# Editing a minibinder against a bacterial WLM domain-containing protein

The target is a bacterial WLM domain-containing protein.

Target sequence: MPYSRRRFSRSDERAYARSNAITAIRVLPSAVLRTRVAAVAAALATEDRRRVELASQQVLDEFCQLLRVAPLRVEVCGKRPTNHYGELHGLYTPANGTATRDRVQVWMRTARRLQVVAFKTFLRTLLHELCHHLDYEYLKLECSFHTEGFYRRESSLVYTALPRTTERRVREPLAGGALRVARSIPGLEQSP

Starting binder sequence: MKKISYPFFQEILKKFGIDPQEAIENFAKNIEFQKRTYTKEERKELAEFYRELGFEEIAKALEE

The predicted pose of the binder on its target:
């Protein structure tokens, strides 16, 4: 059953329609970007918040540079906040009078068991918040709504960031905080 | 706190389809952007991370 919606302003309606019409963000292939994304996977294996934060900042800086938009500040946090609606995975905060840059916060540990989230889940959350920044700074939308176009653009960025060995479709839930992800990267306890 | 070994990172790069030599060159690109974007303290932390990944020359460049 679809939910009833309150009427948007005319400006809201324009932003919503424009957002829906744009289903991808085209980013030129970048070995730098994919190498930096690989470093996020490596950092998550260490379970070190600060290393994940540095690697994530490097990824978003490359996206912003490739798209010629102002950089944003990345903060990686530990335990996800919860409320009666669920867990908070990420948050985008636009710049204001006291902050000079837009900010993205991403939480790397589940609320229940404090487990480090799966790499692909973390990456999708990180790029989800980047899409809010791009809605304002790249697409010049007046509001950043979670449209179908928004989620298609998010997937477009995830595809750009991941290996291009095949064009296989990958189905994953967007809410991956409770999902088990079978990592084939056993960086927690070994040298090769 | 665990550290990333260089052979482990090479395995990750292989799964991403990235040649390790190319990865070194890719991390070296846009050093000037990183120097403009990060504070000296942030670059020191990045340098420590790059050393863990096995990229000493990149770490030294960031610390300049």
């Amino acid at each position: 059953m679809p939910y009833s919606r309150r009427r948007f302003s005319r400006s809201d309606e324009r932003a919503y329609a424009r957002s829906n019409a744009i289903t991808a963000i085209r980013v030129l292939p970048s070995a730098v970007l994919r190498t930096r994304v690989a470093a996020v996977a490596a950092a998550l294996a260490t379970e070190d918040r600060r290393r994940v934060e540095l690697a994530s900042q490097q990824v978003l800086d490359e996206f912003c540079q490739l798209l010629r938009v102002a950089p944003l500040r990345v903060e990686v946090c530990g335990k996800r906040p919860t409320n009666h609606y669920g867990e908070l995975h990420g948050l985008y905060t636009p710049a204001n009078g006291t902050a000079t840059r837009d900010r993205v916060q991403v939480w790397m540990r589940t609320a229940r068991r404090l487990q480090v989230v799966a790499f692909k889940t973390f990456l999708r959350t990180l790029l989800h918040e980047l899409c809010h920044h791009l809605d304002y700074e790249y697409l010049k939308l007046e509001c950043s709504f979670h449209t179908e176009g928004f989620y298609r653009r998010e997937s477009s960025l995830v595809y750009t960031a991941l290996p291009r060995t095949t064009e296989r479709r990958v189905r994953e839930p967007l809410a991956g905080g409770a999902l088990r992800v079978a990592r084939s990267i056993p960086g927690l306890e070994q040298s090769p | 706190m665990k550290k990333i070994s260089y052979p482990f990172f090479q395995e990750i790069l292989k799964k991403f389809g990235i040649d390790p030599q190319e990865a070194i060159e890719n991390f070296a690109k846009n050093i000037e952007f990183q120097k403009r974007t990060y504070t000296k303290e942030e670059r020191k932390e990045l340098a420590e991370f790059y050393r863990e990944l096995g990229f000493e020359e990149i770490a030294k460049a960031l610390e300049e």

All structures and binding outcomes here are computed predictions, not measurements.

## I12D

Against the baseline, which is the starting design, the I12D candidate loses on predicted affinity. Ile12, in the binder's first helix, rests against target Ala38 and Ala42. With aspartate there, the binder cannot be placed reliably on the target. A likely reason is that alanine methyl groups offer a carboxylate nothing to replace the water it sheds on burial. Ile12 stays.

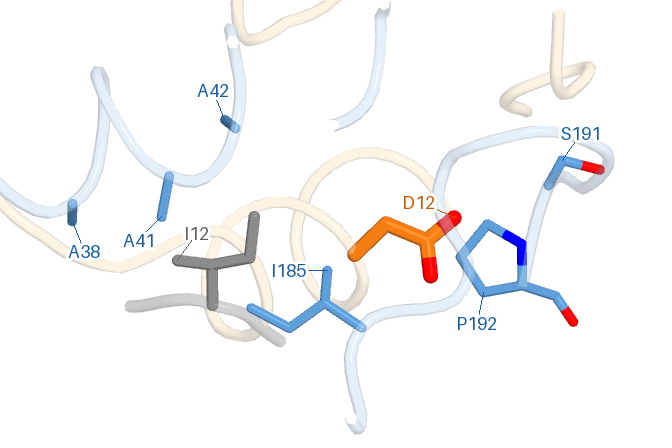
I12D laid onto the earlier pose near target Ala38, Ala41 and Ala42, with the old side chain in gray, the new one in orange and target residues in blue. The close-ups each come from a single predicted structure, whose polar contacts are dashed; some don't hold up in repeat predictions, and the text doesn't count them.

## N30P

Following N30P, the complex shows essentially unchanged predicted binding. Asn30, in the binder's second helix, hydrogen-bonds to target Arg36. Proline cannot make that side-chain bond but leans against the arginine instead, while binder Asn26 picks up contact with target Thr35. The added packing may offset the lost bond and proline's usual cost in a helix. The edit is not kept.

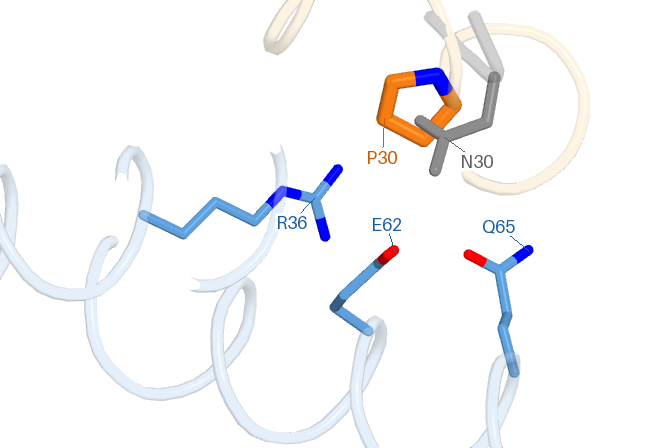
N30P beside target Arg36, Glu62 and Gln65.

## L53R

Relative to the baseline, L53R makes the modelled interaction much weaker. Leu53, in the binder's third helix, only grazes target Ala39, yet the arginine candidate has no dependable binding pose. Such a light contact does not explain the loss. Perhaps leucine supports the binder's own hydrophobic packing, where a charge would fit poorly. Leu53 stays.

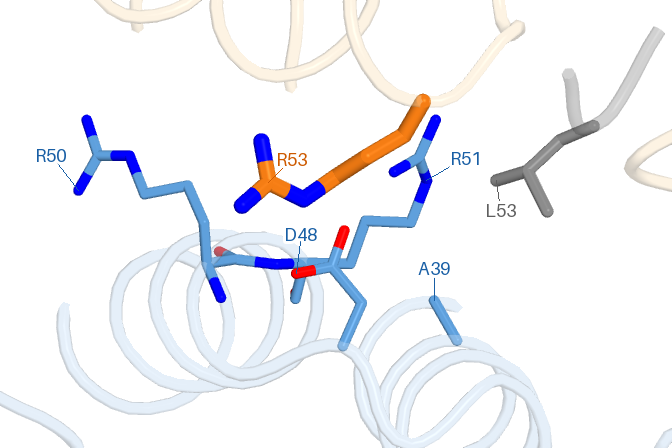
L53R overlaid on the earlier pose, with target Ala39, Asp48, Arg50 and Arg51.

## I4L

In the I4L candidate, the binder's predicted hold on the target is much stronger. Ile4, in the binder's N-terminal loop, lies against target Ala42 and Thr46. Leucine keeps both contacts and also reaches target Arg51. Binder Phe8 gains contact with target Ala42, and binder Phe16 with target Ala41, although binder Asn30 loses its bond to target Arg36 and binder Phe49 leaves target Ala43.

The two side chains are the same size, so shape probably makes the difference: branching one carbon farther from the backbone may seat the loop and first helix more snugly. I4L becomes the baseline.

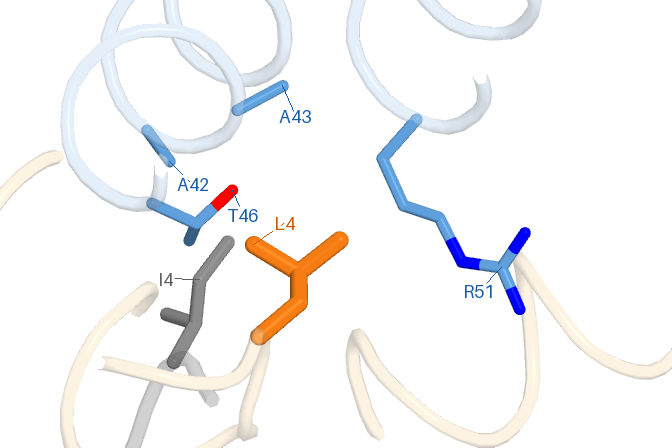
I4L among target Ala42, Ala43, Thr46 and Arg51.

## F9E

Versus the baseline, the F9E candidate is expected to be a far weaker binder. Phe9, in the binder's first helix, covers target Ala38, Ala39 and Ala42, and with glutamate no trustworthy pose emerges. An aromatic ring suits this flat, nonpolar patch, whereas glutamate presumably gives up the coverage and brings an unpaired charge. The edit is dropped.

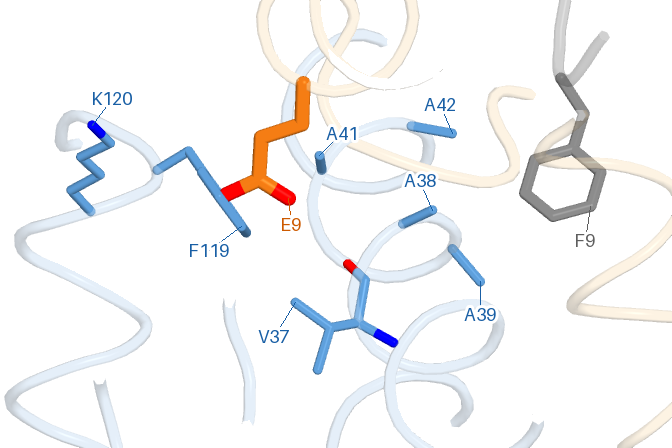
F9E laid onto the earlier pose near target Ala38, Ala39 and Ala42.

## F8P

Against the baseline, the F8P candidate loses heavily on predicted affinity. Binder Phe8 sits on target Ala42 and Ala45, while proline makes no lasting contact. Binder Leu4 also comes off target Ala42 and Thr46, and binder Phe16 off target Ala41. New contacts from binder Tyr6 to target Thr46 and binder Asn30 to target Arg36 do not compensate. Both the missing ring and proline's restricted backbone could be unseating the first helix. Phe8 stays.

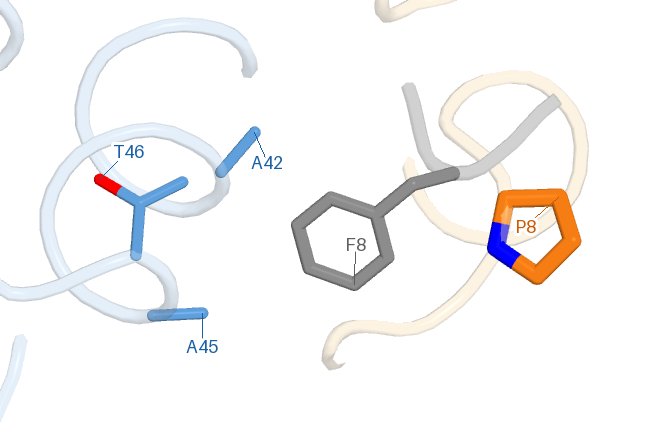
F8P with target Ala42, Ala45 and Thr46.

## I12D on the I4L background

Following I12D, this time with Leu4 present, the complex shows severely impaired predicted binding. Binder Ile12 again starts out against target Ala38 and Ala42, and aspartate again leaves the binder's placement uncertain. Seeing a loss on both backgrounds supports the idea that this site needs a nonpolar side chain. The baseline is unchanged.

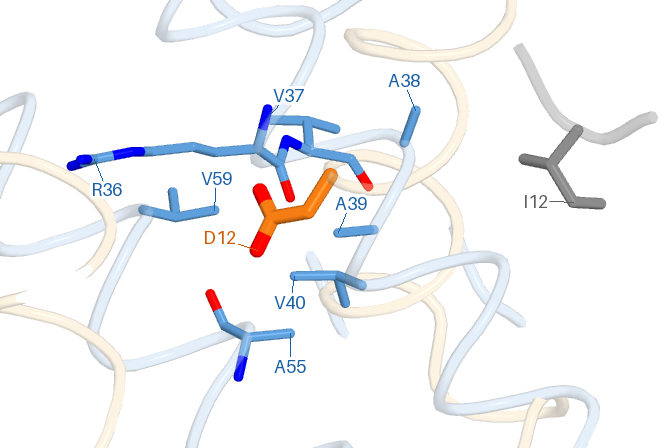
I12D overlaid on the earlier pose, with target Val37, Ala38 and Ala39.

## Q34W

Relative to the baseline, Q34W makes the computed interaction weaker. Gln34, in the binder's second helix, hydrogen-bonds to target Gln58. Tryptophan keeps a bond to that residue and adds packing against both it and target Arg36, while binder Glu52 stops packing against target Arg51. The extra local contact brings no benefit, possibly because the indole is too bulky for this polar spot. The edit is dropped.

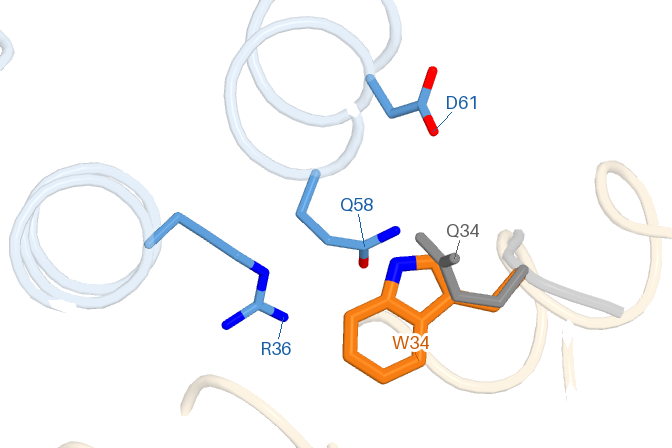
Q34W near target Arg36, Gln58 and Asp61.

## A23V

In the A23V candidate, the binder's predicted hold is about the same. Ala23, in the binder's second helix, just brushes target Thr35, while valine presses on Thr35 and neighboring Ala31. Other contacts shift both ways: binder Phe9 reaches target Thr35 and binder Tyr38 bonds to target Gln57, but binder Asn26 and Lys29 stop packing against target Ala31 and Val32, respectively. Gains and losses seem to cancel, and Ala23 stays.

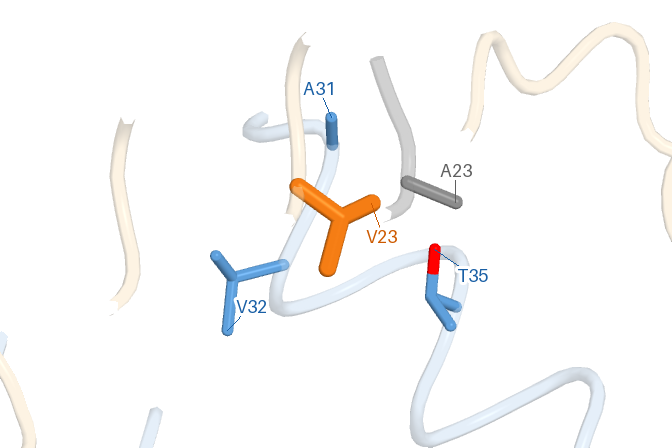
A23V beside target Ala31, Val32 and Thr35, with the old binder laid onto the new pose.

## N30S

Versus the baseline, the N30S candidate is predicted to be the stronger binder. In the I4L baseline, binder Asn30 hydrogen-bonds to target Glu62 and Gln65. Serine bonds to target Arg36 instead. Binder Lys29 loses contact with target Val32, and binder Tyr50 loses its bond to target Gln58. A smaller polar side chain may fit more comfortably here, though the contacts alone do not account for the gain. The baseline is now I4L/N30S.

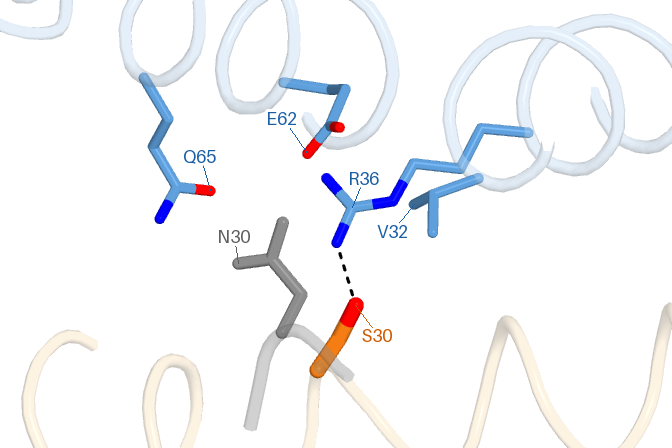
N30S with target Val32, Arg36, Glu62 and Gln65.

## Q34N

Against the baseline, the Q34N candidate wins on predicted affinity. Binder Asn34 hydrogen-bonds to target Gln58 as glutamine does, using a side chain one methylene shorter. Binder Phe27 gains contact with target Ala39 and binder Lys29 returns to target Val32, while binder Ser30 gives up its bond to target Arg36.

The shorter amide may let the second helix settle closer, which would also fit the predicted loss with bulky tryptophan. The baseline becomes I4L/N30S/Q34N.

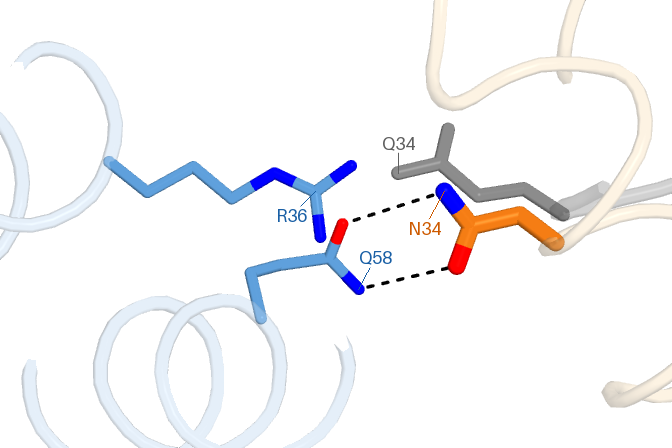
Q34N next to target Arg36 and Gln58.

## Y38D

Following Y38D, the complex shows impaired predicted binding. Tyr38, in the loop between the binder's second and third helices, hydrogen-bonds to target Asp61. Aspartate makes no persistent contact, and the bond from binder Asn34 to target Gln58 disappears too. Aspartate is probably too short to span the gap, and it offers target Asp61 a like charge in place of a hydrogen-bond donor. Tyr38 stays.

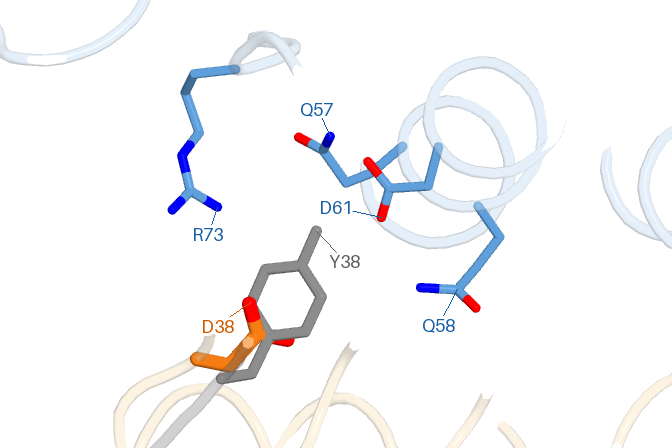
Y38D near target Gln57, Gln58, Asp61 and Arg73.

## E48R

Relative to the baseline, E48R makes the modelled interaction neither clearly stronger nor weaker. Glu48, in the binder's third helix, has only marginal contact with target Arg51, and arginine finds no steady partner. Reversing a charge near a target arginine might look costly, but this glutamate apparently contributes little to begin with. The edit is not carried forward.

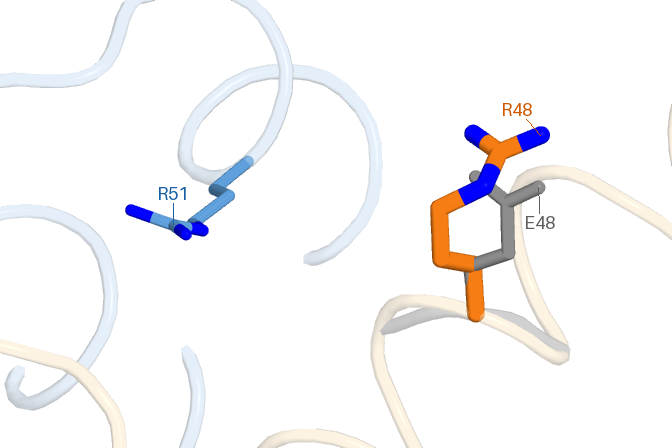
E48R with target Arg51.

## L13N

In the L13N candidate, the binder's predicted hold is much weaker. Leucine and asparagine at this first-helix position both merely skim target Ala38, so direct contact does not explain it. Elsewhere, despite some new contacts, binder Lys2 loses its packing and backbone hydrogen bond with target Ala45, and binder Phe27 leaves target Ala39. Leu13 plausibly braces the binder's core, a job that a polar amide would do poorly. It stays.

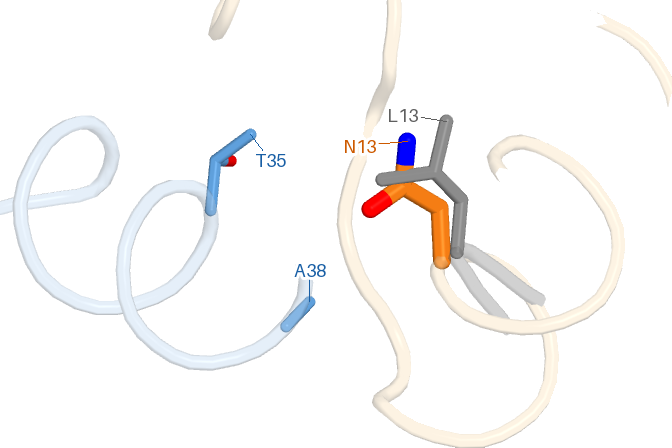
L13N near target Thr35 and Ala38.

## K15Q

Versus the baseline, the K15Q candidate is expected to bind about equally well. Lys15, in the binder's first helix, scarcely reaches target Pro163, and the same is true of glutamine. The positive charge seems dispensable at this edge of the interface. The baseline keeps Lys15.

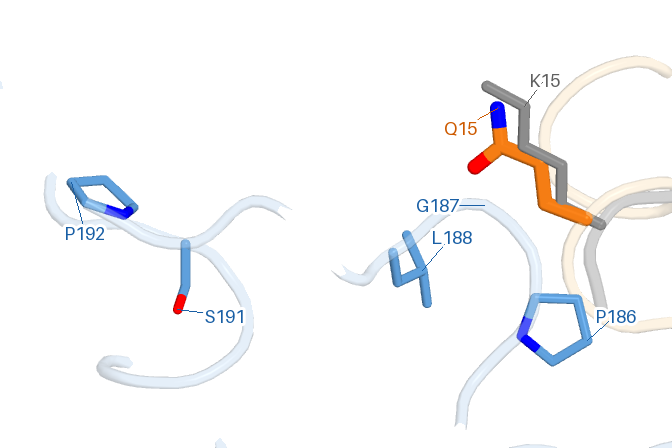
K15Q with target Pro186, Gly187, Leu188, Ser191 and Pro192.

## Y6A

Against the baseline, the Y6A candidate roughly ties on predicted affinity. Neither tyrosine nor alanine at this first-helix position holds a consistent target contact, and a new contact from binder Lys15 to target Pro186 makes no evident difference. Unlike the rings of binder Phe8 and Phe9, this one appears to lie outside the binding face. The edit is not kept.

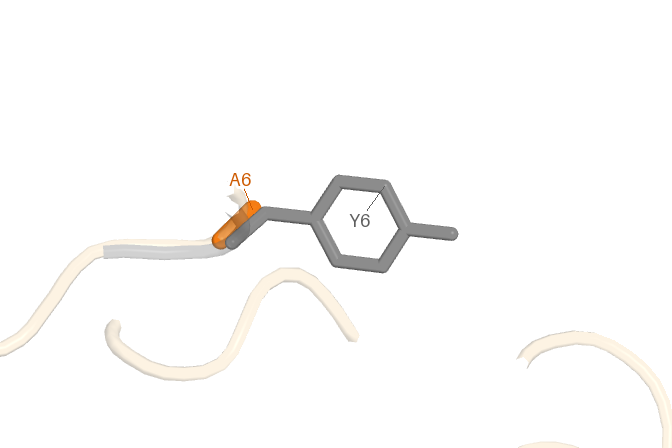
Y6A, with no target residue close enough to be drawn.

## A23L

Following A23L, the complex shows sharply impaired predicted binding. Where binder Ala23 lightly meets target Thr35, leucine packs against target Ala31 and Thr35, as valine does. Some contacts appear nearby, but binder Asn26 loses its hydrogen bond to the backbone of target Ala31, and binder Lys2 loses its backbone bond and packing with target Ala45. There seems to be room for valine, while the longer leucine may lever the binder out of position. Ala23 stays.

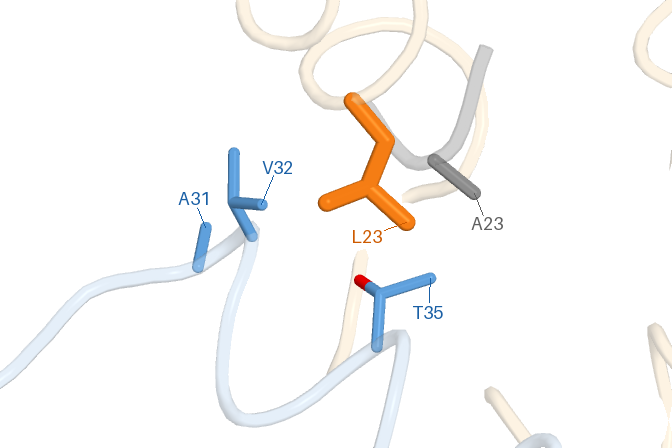
A23L beside target Ala31, Val32 and Thr35.

## N26K

Relative to the baseline, N26K makes the computed interaction weaker. Asn26, in the binder's second helix, nestles against target Ala31, Val32 and Thr35, hydrogen-bonding to the Ala31 backbone and to Thr35. Lysine makes only glancing contact with Ala31 and Val32. Among other shifts, binder Phe27 and Lys29 lose the contacts gained with Q34N. A long, flexible amine probably cannot reproduce the compact amide's bonding geometry. The edit is dropped.

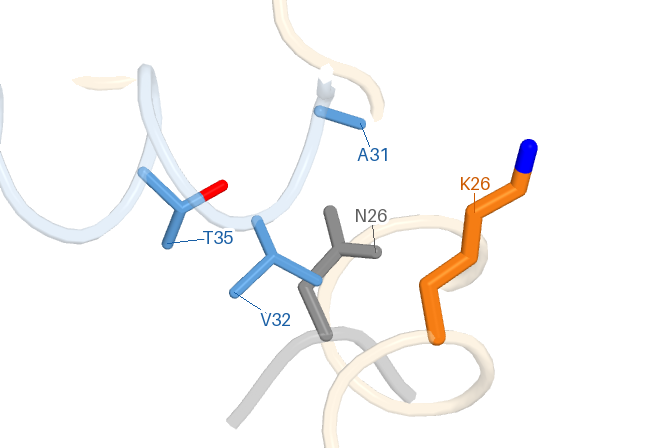
N26K with target Ala31, Val32 and Thr35.

## The resulting design: I4L/N30S/Q34N

The best design overall carries I4L/N30S/Q34N. It is predicted to bind far better than the starting design, and its interface is modelled with confidence.

Final binder sequence: MKKLSYPFFQEILKKFGIDPQEAIENFAKSIEFNKRTYTKEERKELAEFYRELGFEEIAKALEE

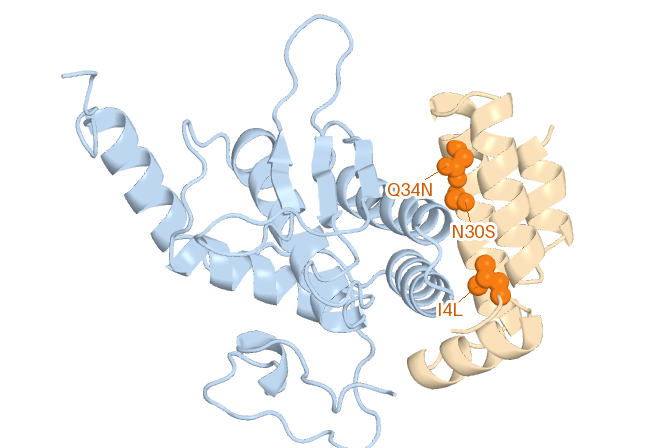
The whole final complex, with the target in pale blue, the binder in pale orange and the side chains changed by I4L/N30S/Q34N as orange spheres.

## What this target wants from a binder

The predictions favor hydrophobic coverage of the target's alanine-rich helical face, from Ala38 to Ala45. Binder Leu4, Phe8, Phe9, Ile12 and Phe16 supply most of it, joined by Phe27 and Phe49 from the other helices. Shape matters as well, with leucine strongly preferred to isoleucine at position 4.

Around that patch, the predictions favor compact polar side chains on the binder's second helix: Asn26 for target Ala31 and Thr35, serine at position 30, and Asn34 for target Gln58. Binder position 38 appears to need a long hydrogen-bond donor such as tyrosine to reach target Asp61. The final model also pairs binder Glu45 and Glu52 with target Arg50 and Arg51, and the backbone of binder Lys2 with that of target Ala45, though no edit tests these directly.

The predictions argue against acidic residues at binder positions 9, 12 and 38, proline at 8, lysine at 26, and side chains as bulky as leucine at 23 or tryptophan at 34. Binder positions 6, 15 and 48 tolerate the edits tried. Binder Leu13 and Leu53, however, look best left hydrophobic, even though they hardly meet the target.